# A nanobody against a TraR/DksA family regulator

The target was a TraR/DksA family transcriptional regulator from Candidatus Jorgensenbacteria, possibly one domain of the full protein. The site lay across two helical stretches and the acidic loop between them, with many charged side chains surrounding a few hydrophobic ones.

Target sequence: MSLSEKQIKEFETRLLAEKKEIEEGIEKMRADLDFGDDTDHLDEEADETEEMTKFIGVKKPLEEKMAAIDVALERIKNGTYDKCESCGKEIELEVLEAAPESGLCKSCKIK

Starting nanobody: DVQLVESGGGLVQPGGSLRLSCAASESIAGIIYMAWYRQGPGEQRELVAVILRLGITGYADSVKGRFTISRDNAKNMVYLLMSNLRPEDTAVYYCNRGRKSPWGQGTQVTVSS

Residues are numbered sequentially along each chain, without an antibody numbering scheme. All structures and outcomes here came from computational prediction, and none was confirmed by experiment.

In the starting model, the nanobody's CDR2 lay along target residues E18 to E24, CDR1 met K28, M29 and D32, and CDR3 reached toward the loop. The framework touched target D47, K54 and V58. Each mutant was built on the incumbent, the best design so far, and compared with it. Edits always name binder residues.

## CDR3 and the helix around target E21

The first mutant carried R99S in CDR3, where the arginine had packed against target D32 and F35 and formed a salt bridge with E51. It scored level with the incumbent and was not kept. The serine made a hydrogen bond to the backbone of target D32, which may have offset the lost contacts.

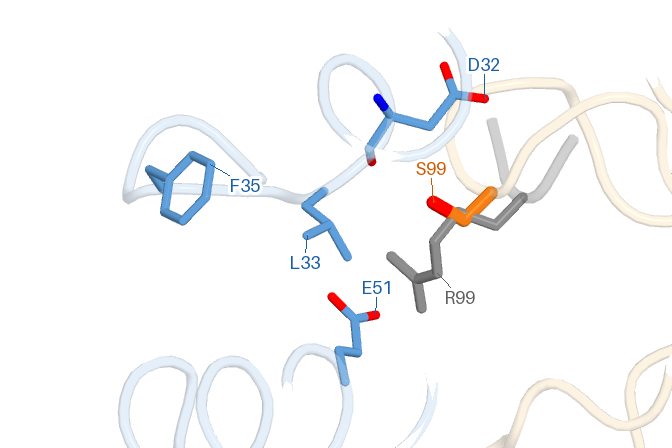
R99S is shown with target D32, L33, F35 and E51; in the close-ups, old side chains are gray, new ones orange and target residues blue. In every panel, a dashed line is a polar contact in that particular model; the text follows the consensus of the predictions, so the two can differ.

L52K/R53E changed two neighbors in CDR2. The leucine had rested on target E21 and I22, while the arginine had packed on E21, bonded to it through the backbone and paired with E24. The calculation strongly disfavored this mutant, and no reliable binding pose emerged. Placing a charge beside I22 or a glutamate among glutamates could each have been costly, but the two effects were not separated.

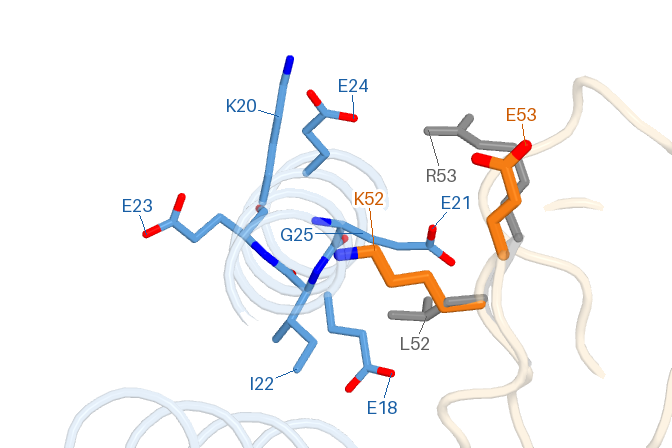
L52K/R53E is laid onto the earlier design's pose, near target E21, I22 and E24.

L52F/K100Q enlarged that same leucine and replaced a CDR3 lysine that had only grazed target A31, D32 and D34. The calculation showed no real preference, so the starting design stayed. The phenylalanine kept target E21 and I22 and added G25, M29 and L62, while the glutamine hydrogen-bonded to D32. Binder I56 also reached target E21, yet the added contacts brought no net gain.

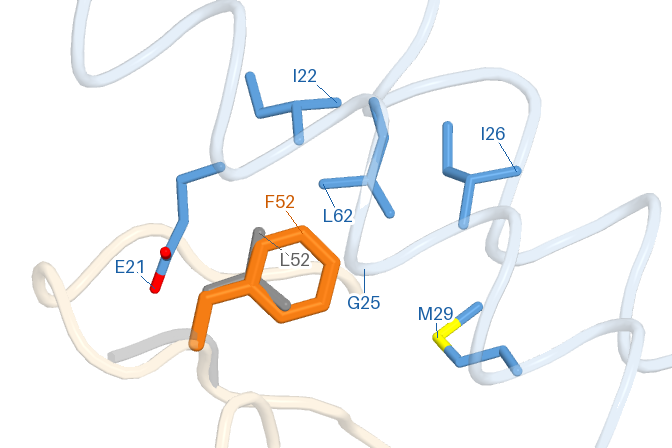
L52F is shown with target E21, I22, G25, M29 and L62.

Y33H/L52Y combined another aromatic residue at position 52 with an edit in CDR1, where the tyrosine had packed on target K28 and M29 and hydrogen-bonded to D32. This mutant scored far below the incumbent. Its placement on the target was uncertain. The shorter histidine may have failed to reach D32, or the new tyrosine's hydroxyl may have suited the hydrophobic patch poorly.

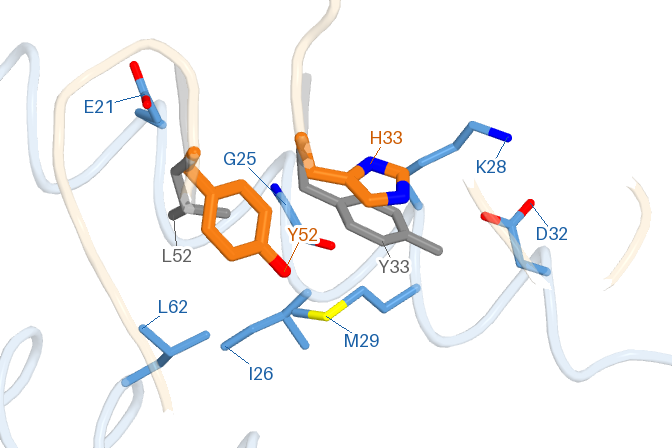
Y33H/L52Y is laid onto the earlier design's pose, with target E21, K28, M29, D32 and L62.

## The CDR2 strand and the helix faces

T57P replaced a CDR2 threonine that had made only glancing contact with target L62. The calculation favored it, and it became the incumbent. The proline touched L62 just as lightly, so contacts did not explain the gain. Proline restricts the backbone and may have steadied CDR2 in a useful shape.

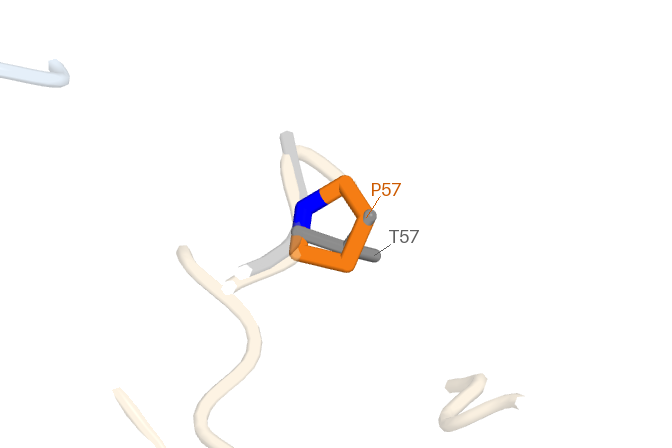
T57P is shown with no target residue close enough to be drawn.

Next door, G58N added a side chain where glycine had brushed target V58, P61 and L62. It scored far below the T57P incumbent. The asparagine packed on all three and hydrogen-bonded to the backbone of target V58, but binder R99 lost its packing on target D32 and L33. A side chain here may have shifted how the nanobody sat, or glycine's backbone freedom may have mattered.

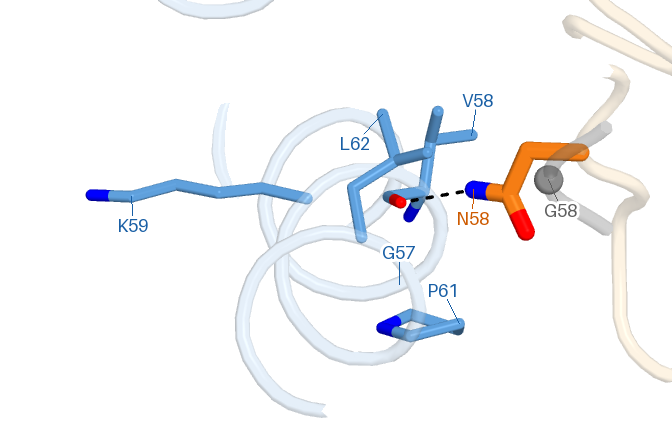
G58N is shown with target G57, V58, P61 and L62.

Y33K/R53F replaced the tyrosine that lay on target K28, M29 and D32, along with the arginine that now formed salt bridges to both E21 and E24. The pair was heavily disfavored, and the prediction could not settle on a pose. Lysine would have lacked the ring's flat packing surface, and phenylalanine could not pair with glutamates. Either loss might have been responsible.

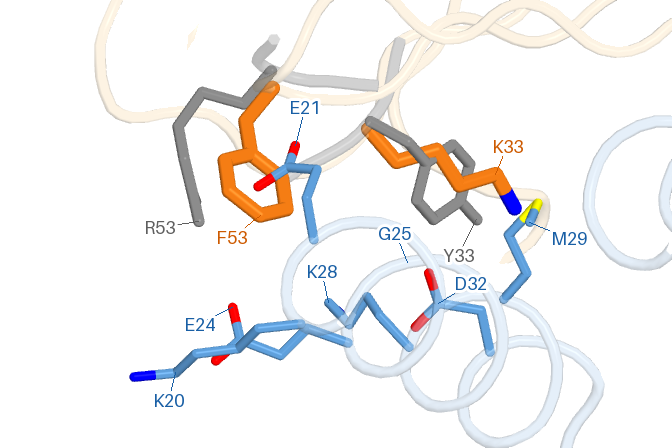
Y33K/R53F is laid onto the earlier design's pose, beside target E21, E24, K28, M29 and D32.

L52F was then tried alone, replacing the leucine on target E21 and I22. It scored about the same as the incumbent and was set aside. The ring again reached target G25, M29 and L62, but binder V50 lost target V58 and binder R99 lost target L33. The larger residue seemed to trade contacts in one place for contacts in another.

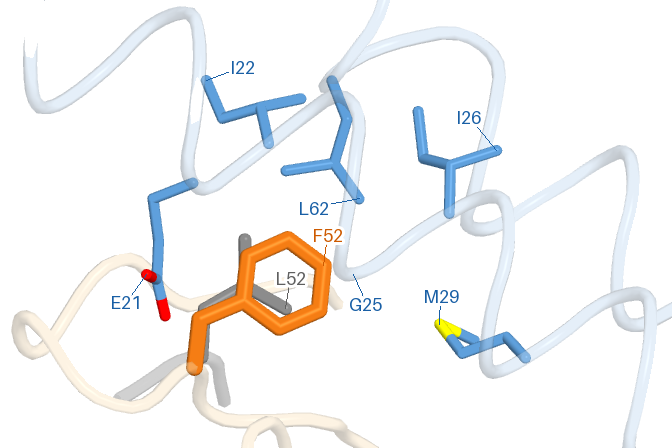
L52F is shown among target E21, I22, G25, M29 and L62.

G58Y/G98D replaced two glycines, one lightly touching target V58, P61 and L62, the other, in CDR3, just meeting D32. The mutant scored below the incumbent. The tyrosine packed on target V58 and P61, and the aspartate paired with K28 while lying against D32, a like charge. Binder V50 lost target V58. Either edit could have been the cause, although both substitutions at position 58 had now accompanied a decline.

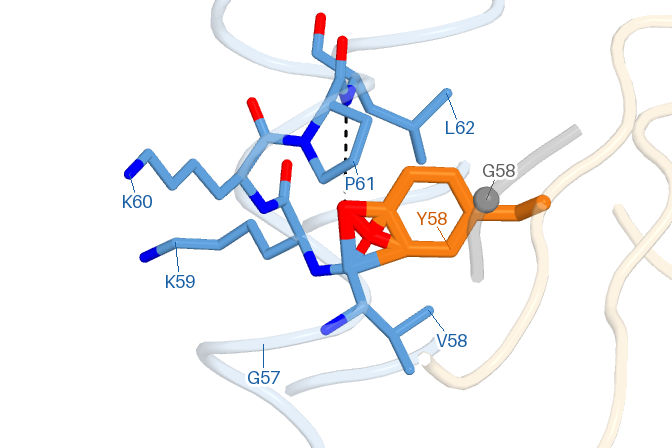
G58Y is shown with target G57, V58, P61 and L62.

Y33R/L54Y exchanged the tyrosine on target K28, M29 and D32 and a CDR2 leucine that had packed on E18 and E21, with a backbone hydrogen bond to E21. The calculation disfavored it by a wide margin. No dependable pose remained to inspect. Arginine could in principle pair with D32, but it may have fitted poorly beside K28 and M29, and the effect of L54Y could not be separated out.

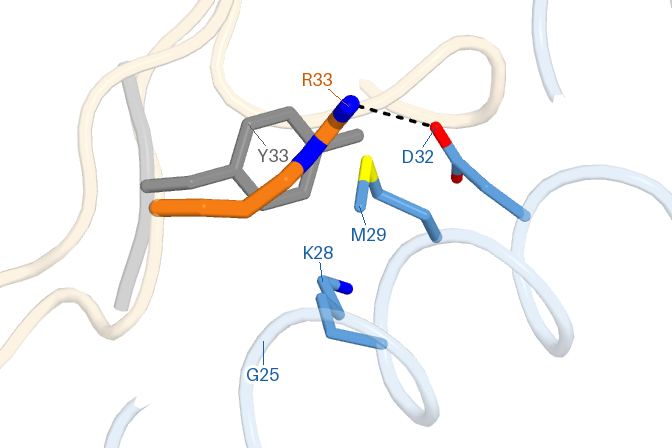
Y33R is shown with target G25, K28, M29 and D32.

## The acidic loop and the edge of CDR2

G98I/K100Q altered CDR3 at the glycine that skimmed target D32 and at a lysine with no consistent target contact in this incumbent. It scored above the incumbent, and both edits were carried forward with T57P.

The isoleucine packed on target M29, D32 and L33, while the glutamine only brushed D32 and the loop at G36 to D38. Binder R99 gained backbone-to-backbone hydrogen bonds with target D37 and D38, and binder S101 gained a backbone bond to D37. Binder R53 lost its salt bridge to target E24, and R99 its packing on D32. Covering the hydrophobic patch plausibly helped seat CDR3 against the loop, though neither edit could be credited alone.

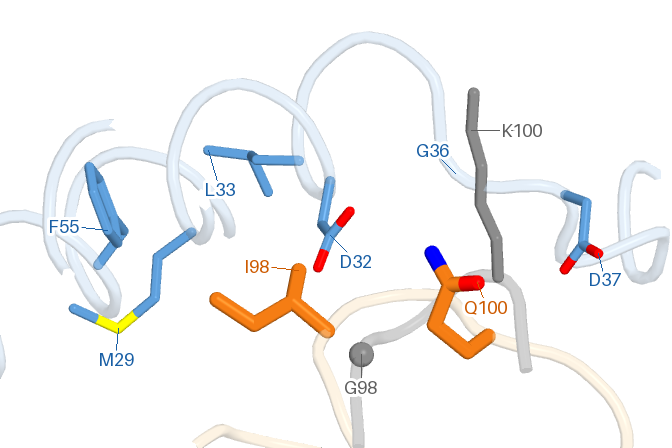
G98I/K100Q is shown with the old binder laid onto the new pose, near target M29, D32, L33 and D37.

Y59L replaced a CDR2 tyrosine that had lain at the fringe of target G57, V58 and P61. The leucine was favored by the calculation and joined the incumbent. It made the same faint contacts, while binder I32 gained packing on target E21. A small shift in the fit may have been involved, but local contacts offered no explanation.

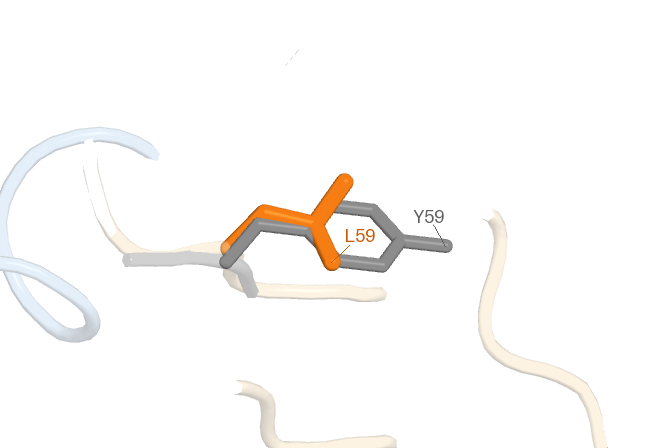
Y59L is shown without target residues, none being near enough to draw.

## The patch around target M29 and its borders

L52F was tried in this new background, again replacing the leucine on target E21 and I22. This time it scored far below the incumbent. The ring made the same added contacts with target G25, M29 and L62, while binder I32 lost target E21 and binder E46 moved away from the like-charged target E50. Perhaps the interface, now with binder I98 also on target M29, had less freedom to accommodate a ring. An edit that was neutral in one background was costly in another.

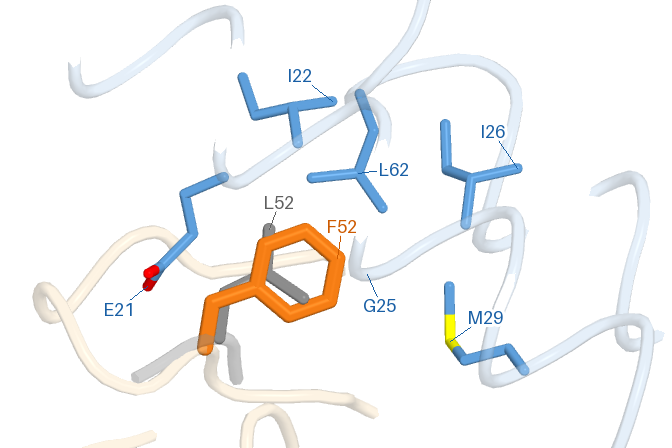
L52F is shown against target E21, I22, G25, M29 and L62.

Y33F/L52F combined that substitution with removal of the hydroxyl from the tyrosine that had packed on target K28, M29 and D32 and hydrogen-bonded to D32. The calculation strongly disfavored the combination. Unlike L52F alone, it left no trustworthy pose, which suggested that the hydroxyl mattered.

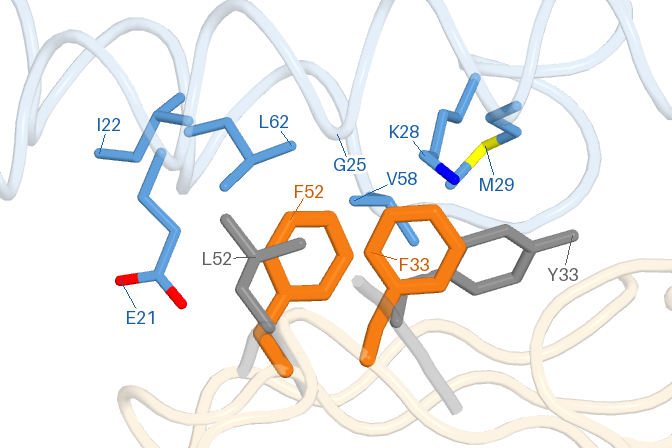
Y33F/L52F is shown with target E21, I22, K28, M29 and L62.

R99Q replaced an arginine that by now packed on target L33, G36 and D38, hydrogen-bonded to the backbones of L33, D37 and D38, and paired with E51. The mutant scored below the incumbent. Glutamine kept only the backbone bonds to D37 and D38. Binder R45 also lost target D40 and binder I32 lost target E21, although binder R53 regained target E24. Serine had been tolerated here at the start, so the arginine probably became more valuable once CDR3 engaged the loop more closely.

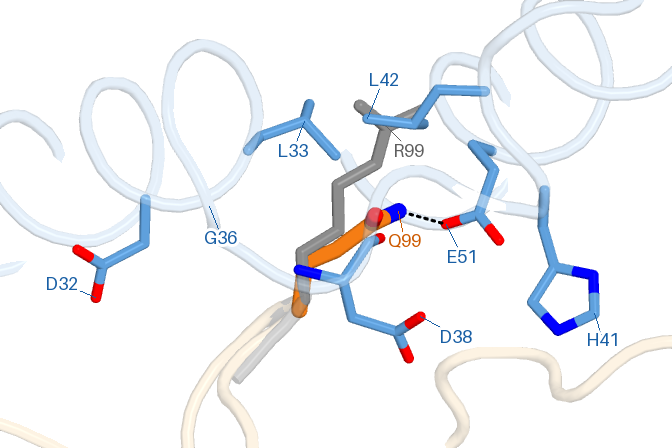
R99Q is shown with target L33, G36, D38 and E51.

I32L/L52F changed the CDR1 isoleucine on target E21, E24 and K28 together with the leucine on E21 and I22. It was disfavored by a large margin. Both new side chains reached target G25, and the ring again added M29 and L62, while binder R99 lost its packing on target G36 and D38. L52F alone had caused a large drop, so little could be learned about I32L.

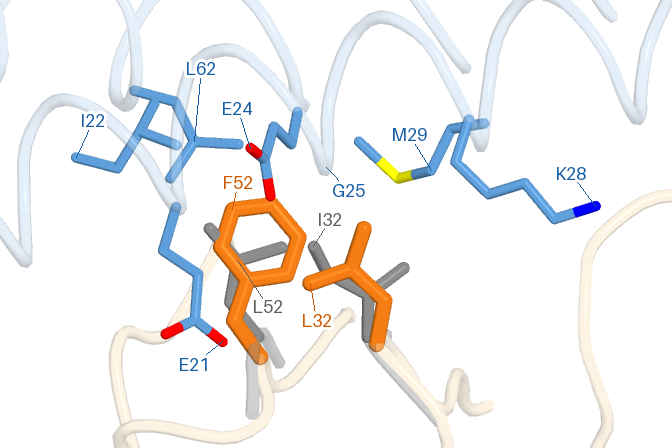
I32L/L52F is shown with target E21, E24, G25, K28 and M29.

I98Y put an aromatic ring in place of the isoleucine on target M29, D32 and L33. The calculation disfavored it. The tyrosine packed on target K28 instead, and binder R99 moved its hydrogen bond from the backbone of target L33 to that of D32. Binder I32 and R45 lost target E21 and D40, respectively, while binder R53 regained target E24. Isoleucine apparently fitted a hydrophobic patch that the larger ring did not.

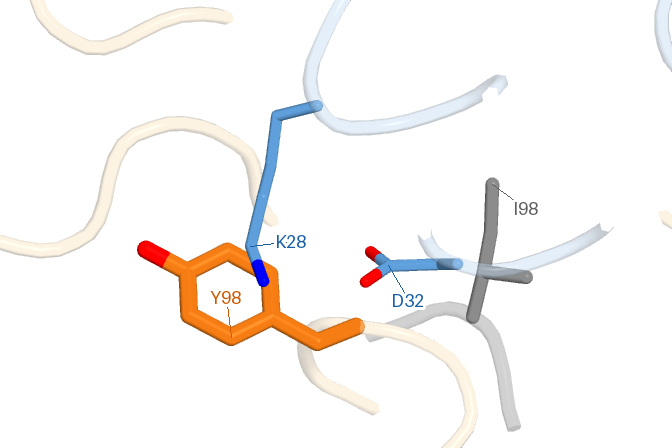
I98Y is shown with the old binder laid onto the new pose, beside target K28 and D32.

L52V/L59I made two conservative exchanges, at the leucine on target E21 and I22 and the leucine skirting G57, V58 and P61. The mutant scored far below the incumbent, and its pose was unresolved. Valine may have been too short to reach I22, or branching close to the backbone at either position may have disturbed CDR2.

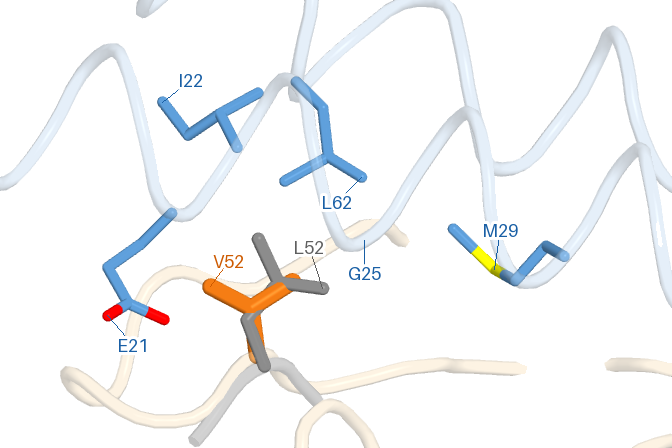
L52V is shown with target E21, I22, G25, M29 and L62.

Y33F, on its own, removed just the hydroxyl from the tyrosine that lay on target K28, M29 and D32 and hydrogen-bonded to D32. The calculation strongly disfavored it. Even with the ring retained, no convincing pose was found. The hydrogen bond to D32 was therefore likely an anchor, consistent with the large drop in every mutant that replaced this tyrosine.

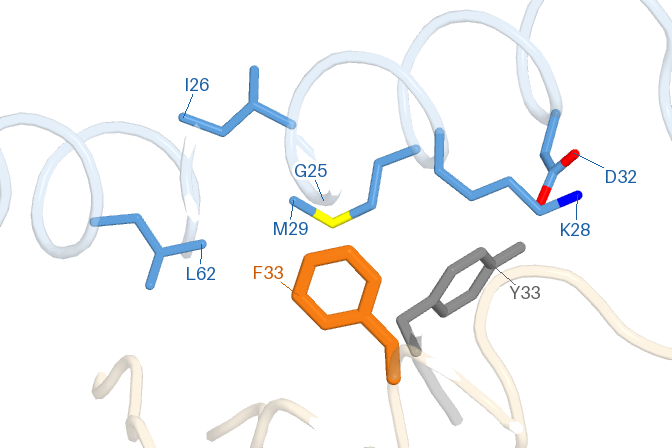
Y33F is shown with target K28, M29 and D32.

## The whole interface

The best design overall carried T57P/Y59L/G98I/K100Q. It scored far above the starting nanobody, and its interface was predicted with confidence.

Final nanobody: DVQLVESGGGLVQPGGSLRLSCAASESIAGIIYMAWYRQGPGEQRELVAVILRLGIPGLADSVKGRFTISRDNAKNMVYLLMSNLRPEDTAVYYCNRIRQSPWGQGTQVTVSS

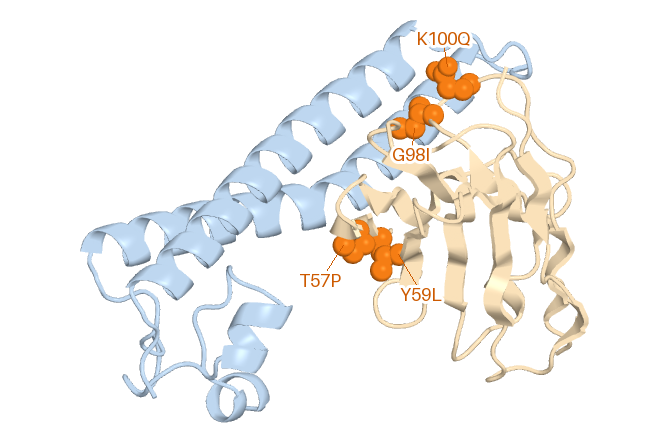
The final complex is shown with the target in pale blue, the binder in pale orange and side chains that differ from the start as orange spheres.

## What this target wants from a binder

The predictions favored tyrosine at binder position 33, with its ring on target K28 and M29 and a hydrogen bond to D32. Around it they favored mid-sized aliphatic side chains: leucine at 52 against target E21 and I22, and isoleucine at 98 against M29 and L33. At the acidic loop, they favored arginine at 99, reaching target E51 while its backbone bonded to D37 and D38.

Along the edge of CDR2, the calculation preferred proline at 57, glycine at 58 and leucine at 59, although none made much contact. Binder R53 and L54 lay against target E21, but were only changed alongside other edits, so their individual importance remained uncertain, as did that of binder Q100.

The predictions argued against replacing binder Y33, adding a side chain at 58, swapping the arginine at 99 for glutamine, or placing aromatic rings at 52 or 98 in the final background. Extra contacts alone did not make a design score higher: several mutants gained them at the edited position while losing others across the interface.